Researcher: The site on this 2,4-dihydroxyhept-2-ene-1,7-dioic acid aldolase from Alphaproteobacteria mixes acidic side chains with a few basic and hydrophobic ones. Covering a charged group strips away its water, so how does an antibody Fv make up for that loss?

The target sequence is: MTLTANVPTTQGGRYLQQLCKHWGHKFETAFDAEQGVVALPIGAIRLAAGADVLAVTIEPNEDADVERFKQVVAEHLDRFAFREAPLQLDWG

The starting design is: VH: QVQLLESGGGLVQPGGSLRLSCAASGFDFRFFAMSWVRQAPGKGLEWVSGILLLGRSTYYADSVKGRFTISRDNSKNTLYLQMNSLRAEDTAVYYCARAENGGRTFINLDYWGQGTLVTVSS VL: QSVLTQPPSASGTPGQRVTISCSGSSSNIGGYYISWYQQLPGTAPKLLIYKDNERSSGVPDRFSGSKSGTSASLAISGLQSEDEADYYCSAFERSTNRHVFGGGTKLTVL

This is the structural model for those sequences.
């Protein structure tokens, strides 16, 4: 199961890198200026940064609390995006 | 074109050690989990070990746990398998395989190398 | 010995449909995605089917996968001589946190 939220922002590349660097101290990650992957115990996160959007995709593990997973992502992104938080993560 | 090239196989005595390498090219190695899968002569496939993107998480089959160590060097696009305390039953062709999109588990092995033969014999 | 059980052999004639079964448990097939691999003689395995029923790139649509309960099946329609190969199912074993392969099925095209 995959869920995607498209976050309107011109700062997606910055948030992507901050998130991947933050979790890279403890978890498996890979990223460049436009894409990122984080492997959390509850599932994978993929990020893709465009000029006006940050696409955030989650792939929860089968037994993961999906709503908690969404919350964890939102809390971390809002911390990096404090000037425009709260970000609107409309998951679909 | 994705390429995986295994090396380091050969003949070794029981109790010996061998290090396998797998050189990756044609894709961004950093973004993929990797696995080793082996096949004894005339037998089926047996998953041996897996490793996630940075090499912080590693997984092993019971038959090799404690004797084999998987590792990776992302700066060299290379996967390794250190095999210690080798036994006759470790004799097999060892395949390097790419897991589709590094994540949780190694369900989808979408590209495979051609294998390197390890023979453990007195 | 494999926790995923496949028949050791299967056969069919050109143009026919053949199915290969893969039986497991709720801790692997019943809870997780199934993949299928083809191994032509003398070659490395090739991914055919993933996520139970999705074909890998370049795989003809005459190959299809399905899953029901603790069993999975690979179907090959319009059988051709080049389909003669060994076929392996594969799953994640939840109780051991490991990837597993079935014992393999040798398909002969008559």

Modeller: Every structure and effect here is predicted, and none is measured. Numbering runs sequentially along each chain, without an antibody numbering scheme.

At the start, heavy CDR-H2 cradles target Glu28, with backbone hydrogen bonds from Leu53 through Ser57. In CDR-H1, heavy Phe31 rests against target Ala30, Phe31, Gln35 and Val37. Light Tyr32 lies against target Glu62, which also forms a salt bridge with light Arg94. Each trial is compared with the working design, the best one so far.

Researcher: What does light p.Gly31Arg do in CDR-L1?

Modeller: It is expected to reduce affinity. The glycine only grazes target Glu62. An arginine near that acid sounds attractive, but the variant has no reliably predicted binding position, so contacts cannot explain the result. The working design keeps glycine.

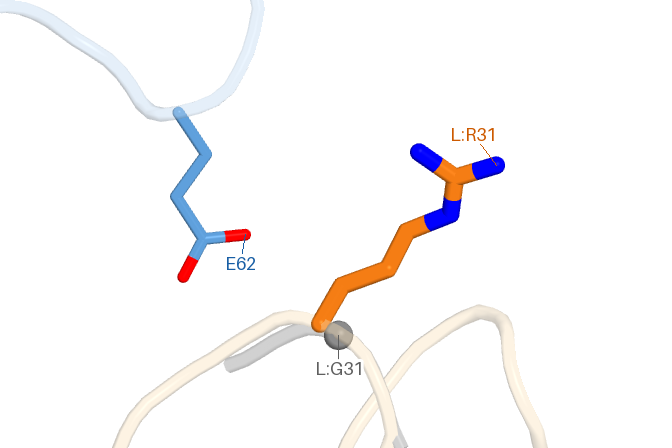
Light p.Gly31Arg is overlaid on the earlier pose near target Glu62, with the old residue gray, the new one orange and the target's residues blue. Each close-up shows one of several predicted models, with close polar atoms joined by dashes; a bond that most other predictions lack is treated as absent in the text.

Researcher: And heavy p.Leu52Gly, in CDR-H2?

Modeller: That substitution is predicted to be harmful. Leucine lies against target Glu28, and glycine has no side chain to offer in its place. The variant cannot be placed with confidence, so lost packing and a looser loop are only plausible causes.

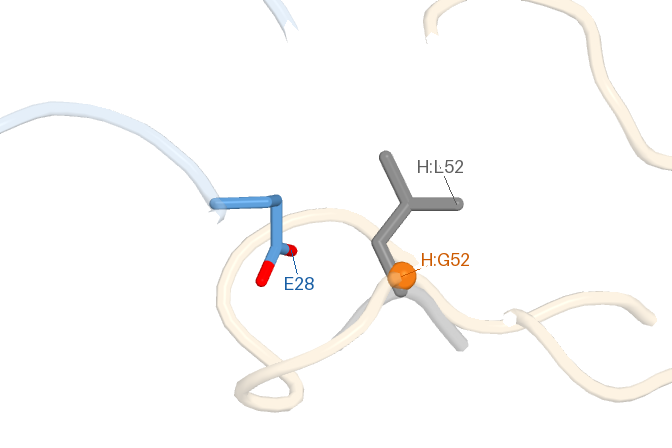
Heavy p.Leu52Gly is shown with target Glu28.

Researcher: How about heavy p.Gly55Leu, further along that loop?

Modeller: The variant is expected to be a weaker binder. The glycine backbone hydrogen-bonds to target Glu28, while leucine leaves the binding geometry uncertain. Glycine allows backbone angles that other residues find costly, and this turn may need them.

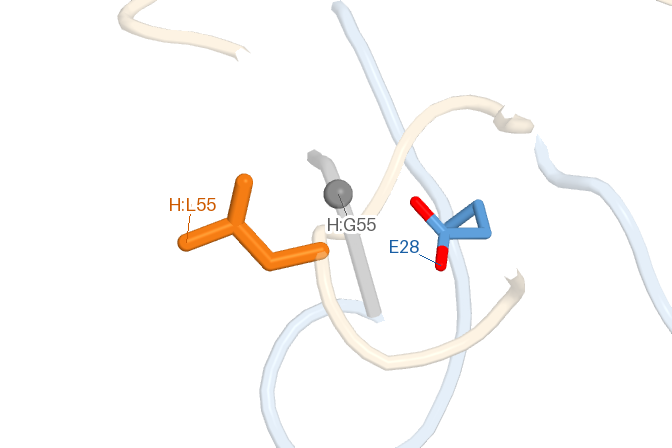
Heavy p.Gly55Leu is overlaid on the earlier pose beside target Glu28.

Researcher: What follows from heavy p.Leu53Asn?

Modeller: It is predicted to be damaging. This leucine bonds to target Glu28 through its backbone and nestles against target Glu28, Thr29 and Val37. No dependable pose emerges with asparagine, whose polar amide is probably a poor partner for the valine.

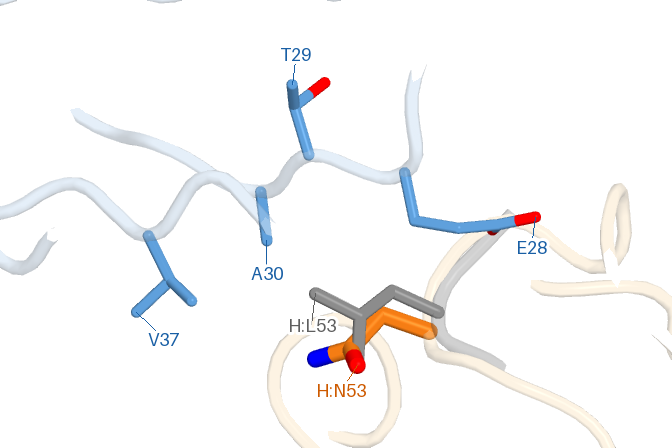
Heavy p.Leu53Asn is overlaid on the earlier pose with target Glu28, Thr29, Ala30 and Val37.

Researcher: In CDR-H1, what about heavy p.Arg30Asn?

Modeller: This is expected to reduce affinity. Arginine hydrogen-bonds to the backbone of target Phe31, in a strand. Asparagine can also donate hydrogen bonds but may be too short to reach, though the variant's placement is too uncertain to tell.

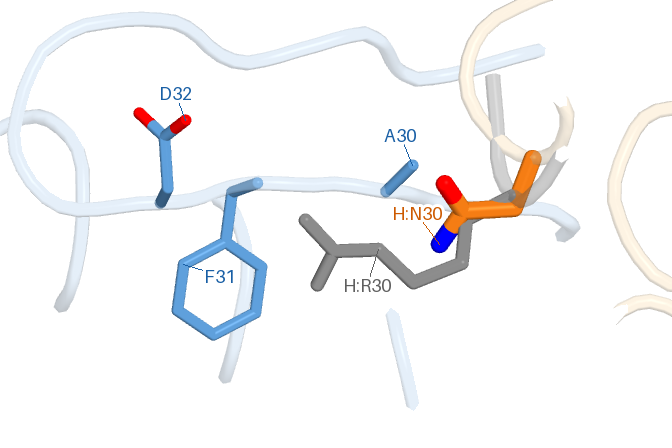
Heavy p.Arg30Asn appears with target Ala30, Phe31 and Asp32.

Researcher: How does heavy p.Leu52Val fare?

Modeller: It is predicted to be harmful. Leucine's contact with target Glu28 gives way to a complex with no clear arrangement. Valine is shorter and branches next to the backbone, which suggests that hydrophobicity alone is insufficient here.

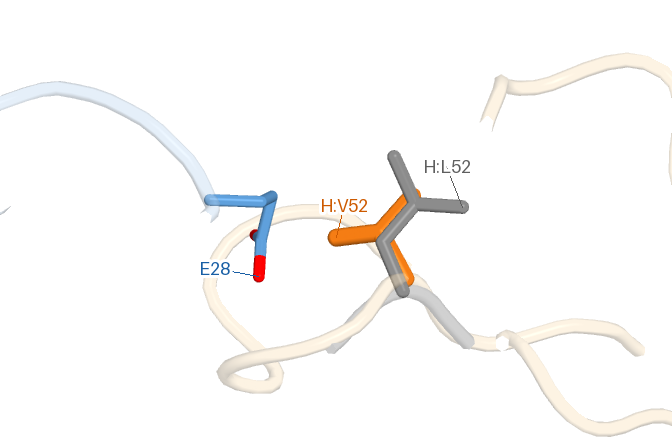
Heavy p.Leu52Val is overlaid on the earlier pose next to target Glu28.

Researcher: And heavy p.Leu52Tyr?

Modeller: Tyrosine is predicted to be tolerated, with no clear gain. It rests against target Glu28 as leucine does, so sufficient reach may be what glycine and valine lack. Elsewhere, heavy Arg104 gains a salt bridge with target Asp63, while light Arg94 loses its bridge with target Glu62. Leucine stays.

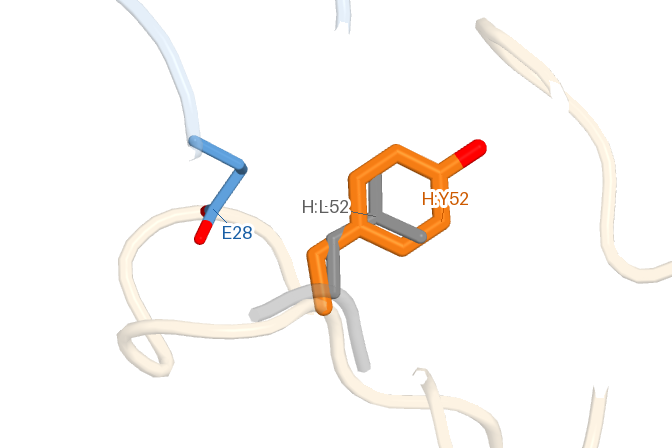
Heavy p.Leu52Tyr is drawn beside target Glu28.

Researcher: What happens with heavy p.Ser57Tyr?

Modeller: A weaker binder is expected. Serine sits against target Glu28 and hydrogen-bonds to it through both backbone and hydroxyl. Tyrosine yields no trustworthy pose. Its hydroxyl lies at the far end of a bulky ring and probably cannot do the same job. The starting sequence remains the working design.

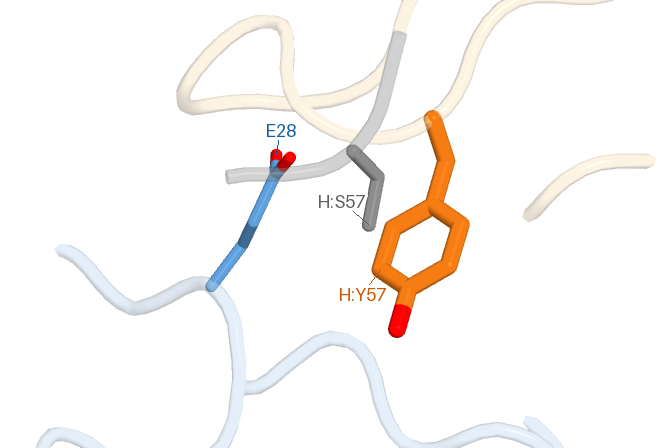
Heavy p.Ser57Tyr is shown with target Glu28.

Researcher: In CDR-H3, what does heavy p.Asn101Ile do?

Modeller: It is expected to enhance affinity greatly. Asparagine only brushes target Arg46, whereas isoleucine packs against target Ala39 and makes a backbone hydrogen bond to that arginine. Other contacts appear too: heavy Ile107 meets target Glu59, light Tyr33 hydrogen-bonds to the same glutamate, and light Lys51 hydrogen-bonds to target Thr2.

A hydrophobic side chain is cheaper to bury against alanine than an amide is, and it may seat the loop so that its neighbours can engage. This variant becomes the working design.

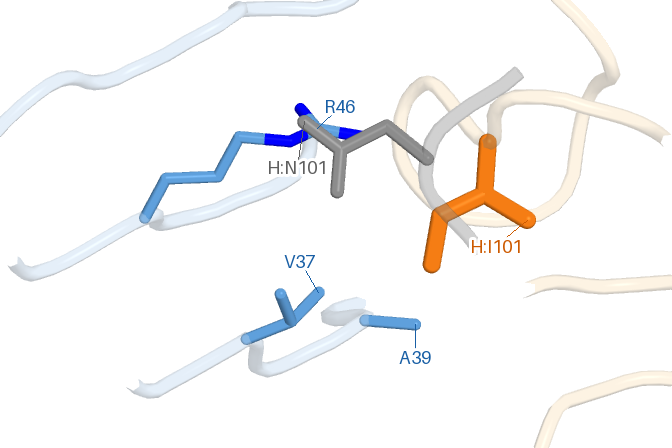
Heavy p.Asn101Ile is shown with target Val37, Ala39 and Arg46, the old binder overlaid on the new pose.

Researcher: On that background, what about heavy p.Leu54Ser in CDR-H2?

Modeller: It is predicted to be severely damaging. Leucine both packs against target Glu28 and bonds to it through the backbone, and the serine variant has no convincing placement. The larger side chain may shield the loop's hydrogen bonds from water, which a small polar one would do poorly. Leucine is retained.

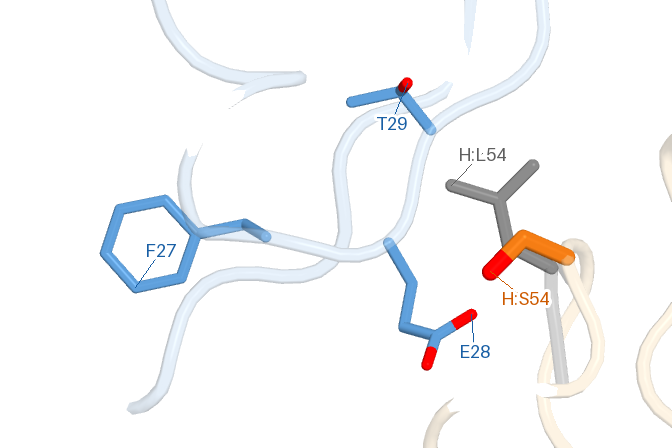
Heavy p.Leu54Ser is overlaid on the earlier pose with target Phe27, Glu28 and Thr29.

Researcher: What does heavy p.Leu52Gly do with heavy Ile101 present?

Modeller: It is again expected to reduce affinity. This time there is a pose to read, and glycine scarcely reaches target Glu28. Heavy Leu53 loses its packing with target Val37, heavy Arg56 its hydrogen bond to the backbone of target Phe27, and heavy Ile107 its packing with target Glu59. The leucine seems to support contacts beyond its own, and it stays.

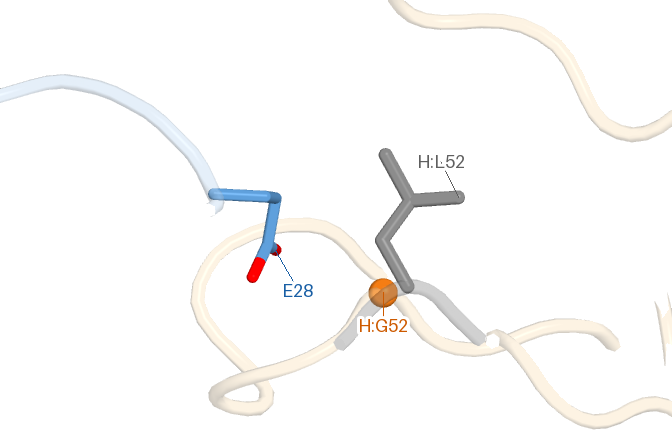
Heavy p.Leu52Gly appears beside target Glu28.

Researcher: And light p.Gly31Arg on this working design?

Modeller: Here it is predicted to be harmless, but no improvement. Arginine lies against target Glu62, which glycine hardly contacts, yet forms no salt bridge. Meanwhile heavy Leu53 loses its packing with target Glu28. The substitution is not kept, but it shows that an effect can depend on the rest of the binder.

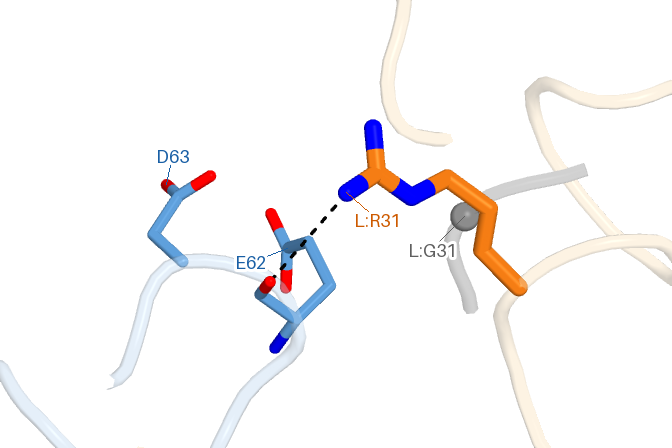
Light p.Gly31Arg is drawn with target Glu62 and Asp63.

Researcher: How does heavy p.Ile107Tyr fare in CDR-H3?

Modeller: It is predicted to be tolerated, leaving affinity about the same. Isoleucine packs against target Glu59, while tyrosine only skims it, so that packing may contribute little by itself. The working design keeps isoleucine.

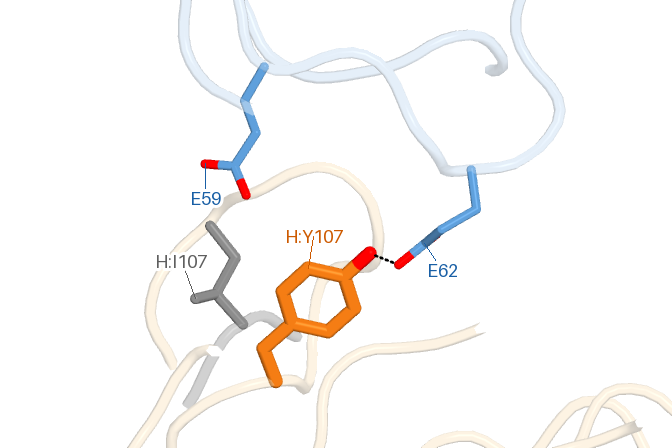
Heavy p.Ile107Tyr is shown with target Glu59 and Glu62.

Researcher: What about heavy p.Gly102Tyr, in the same loop?

Modeller: That variant is expected to be a much weaker binder. Glycine lightly touches target Ala44, Glu59 and Asn61. Tyrosine packs against target Glu59, but that glutamate loses its contact with heavy Ile107 and its hydrogen bond with light Tyr33. The ring probably crowds out those partners or reshapes the loop, and glycine stays.

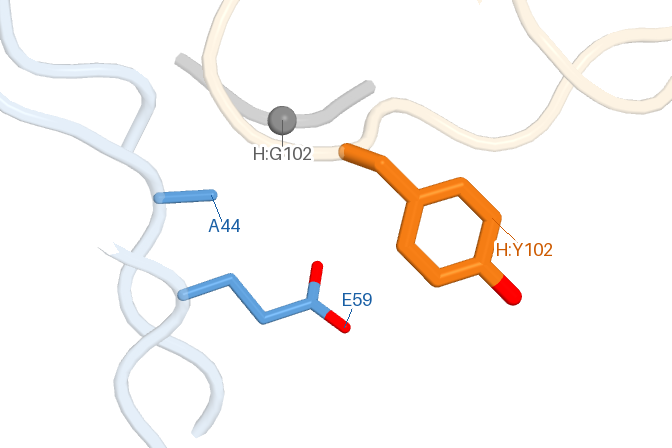
Heavy p.Gly102Tyr appears with target Ala44 and Glu59.

Researcher: And heavy p.Glu100His?

Modeller: It is predicted to be very harmful. Glutamate makes only marginal contact with target Arg46, and histidine has no consistent contact with the target. Once more, heavy Ile107 and light Tyr33 let go of target Glu59. The direct contact hardly explains so large an effect, but the negative charge may help position CDR-H3 near the arginine. Glutamate is retained.

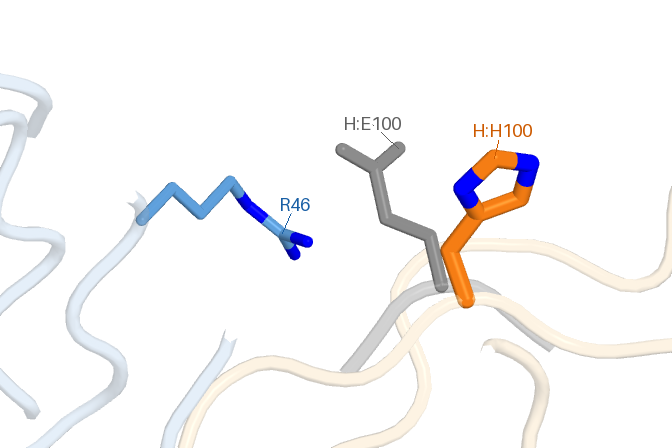
Heavy p.Glu100His is drawn with target Arg46.

Researcher: In CDR-H1, what does heavy p.Asp28Arg do?

Modeller: It is predicted to be advantageous. The aspartate sits close to target Asp32, putting like charges together. Arginine instead forms a salt bridge with that residue and a hydrogen bond to target Gln35. Turning repulsion into attraction likely outweighs the accompanying loss of packing between heavy Leu53 and target Glu28. The substitution joins the working design.

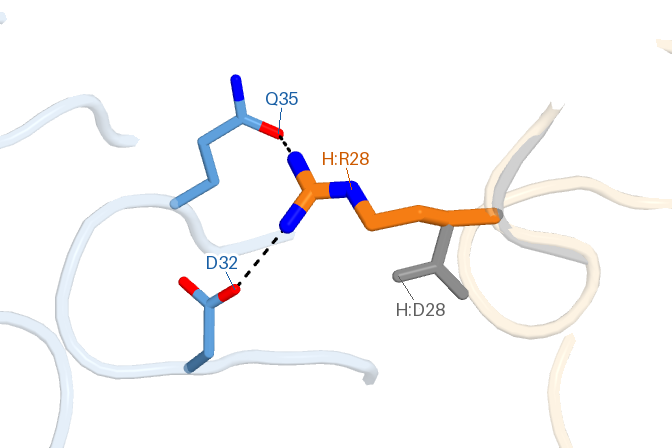
Heavy p.Asp28Arg is shown with target Asp32 and Gln35.

Researcher: Which design is best overall?

Modeller: The one carrying heavy p.Asp28Arg + p.Asn101Ile. It is expected to be a far stronger binder than the starting design, and its interface is predicted with confidence.

Its sequence is: VH: QVQLLESGGGLVQPGGSLRLSCAASGFRFRFFAMSWVRQAPGKGLEWVSGILLLGRSTYYADSVKGRFTISRDNSKNTLYLQMNSLRAEDTAVYYCARAEIGGRTFINLDYWGQGTLVTVSS VL: QSVLTQPPSASGTPGQRVTISCSGSSSNIGGYYISWYQQLPGTAPKLLIYKDNERSSGVPDRFSGSKSGTSASLAISGLQSEDEADYYCSAFERSTNRHVFGGGTKLTVL

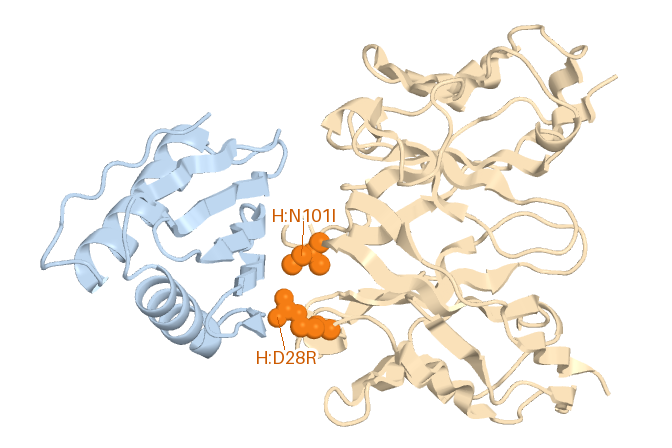
The whole final complex shows the target in pale blue and the binder in pale orange, with the side chains of heavy p.Asp28Arg + p.Asn101Ile as orange spheres.

Researcher: So what does this target want from a binder?

Modeller: The predictions favor a cradle of backbone hydrogen bonds around target Glu28. That means a sizeable side chain such as leucine or tyrosine at heavy 52, leucines at heavy 53 and 54, glycine at heavy 55 and serine at heavy 57. In CDR-H1, they favor arginine at heavy 28, facing target Asp32, and at heavy 30, reaching the strand backbone.

In CDR-H3, they favor a hydrophobic residue at heavy 101, where the final isoleucine covers target Val37 and Ala39. It is flanked by heavy Gly102 and by heavy Glu100, which forms a salt bridge with target Arg46 in the final model. Light Tyr33 and Lys51 give target Glu59 polar partners, and light Arg94 pairs with target Asp63, though no trial varies those positions.

The predictions argue against smaller or small polar replacements for the CDR-H2 leucines, bulk at heavy 55, 57 or 102, an acid at heavy 28, and giving up the acid at heavy 100.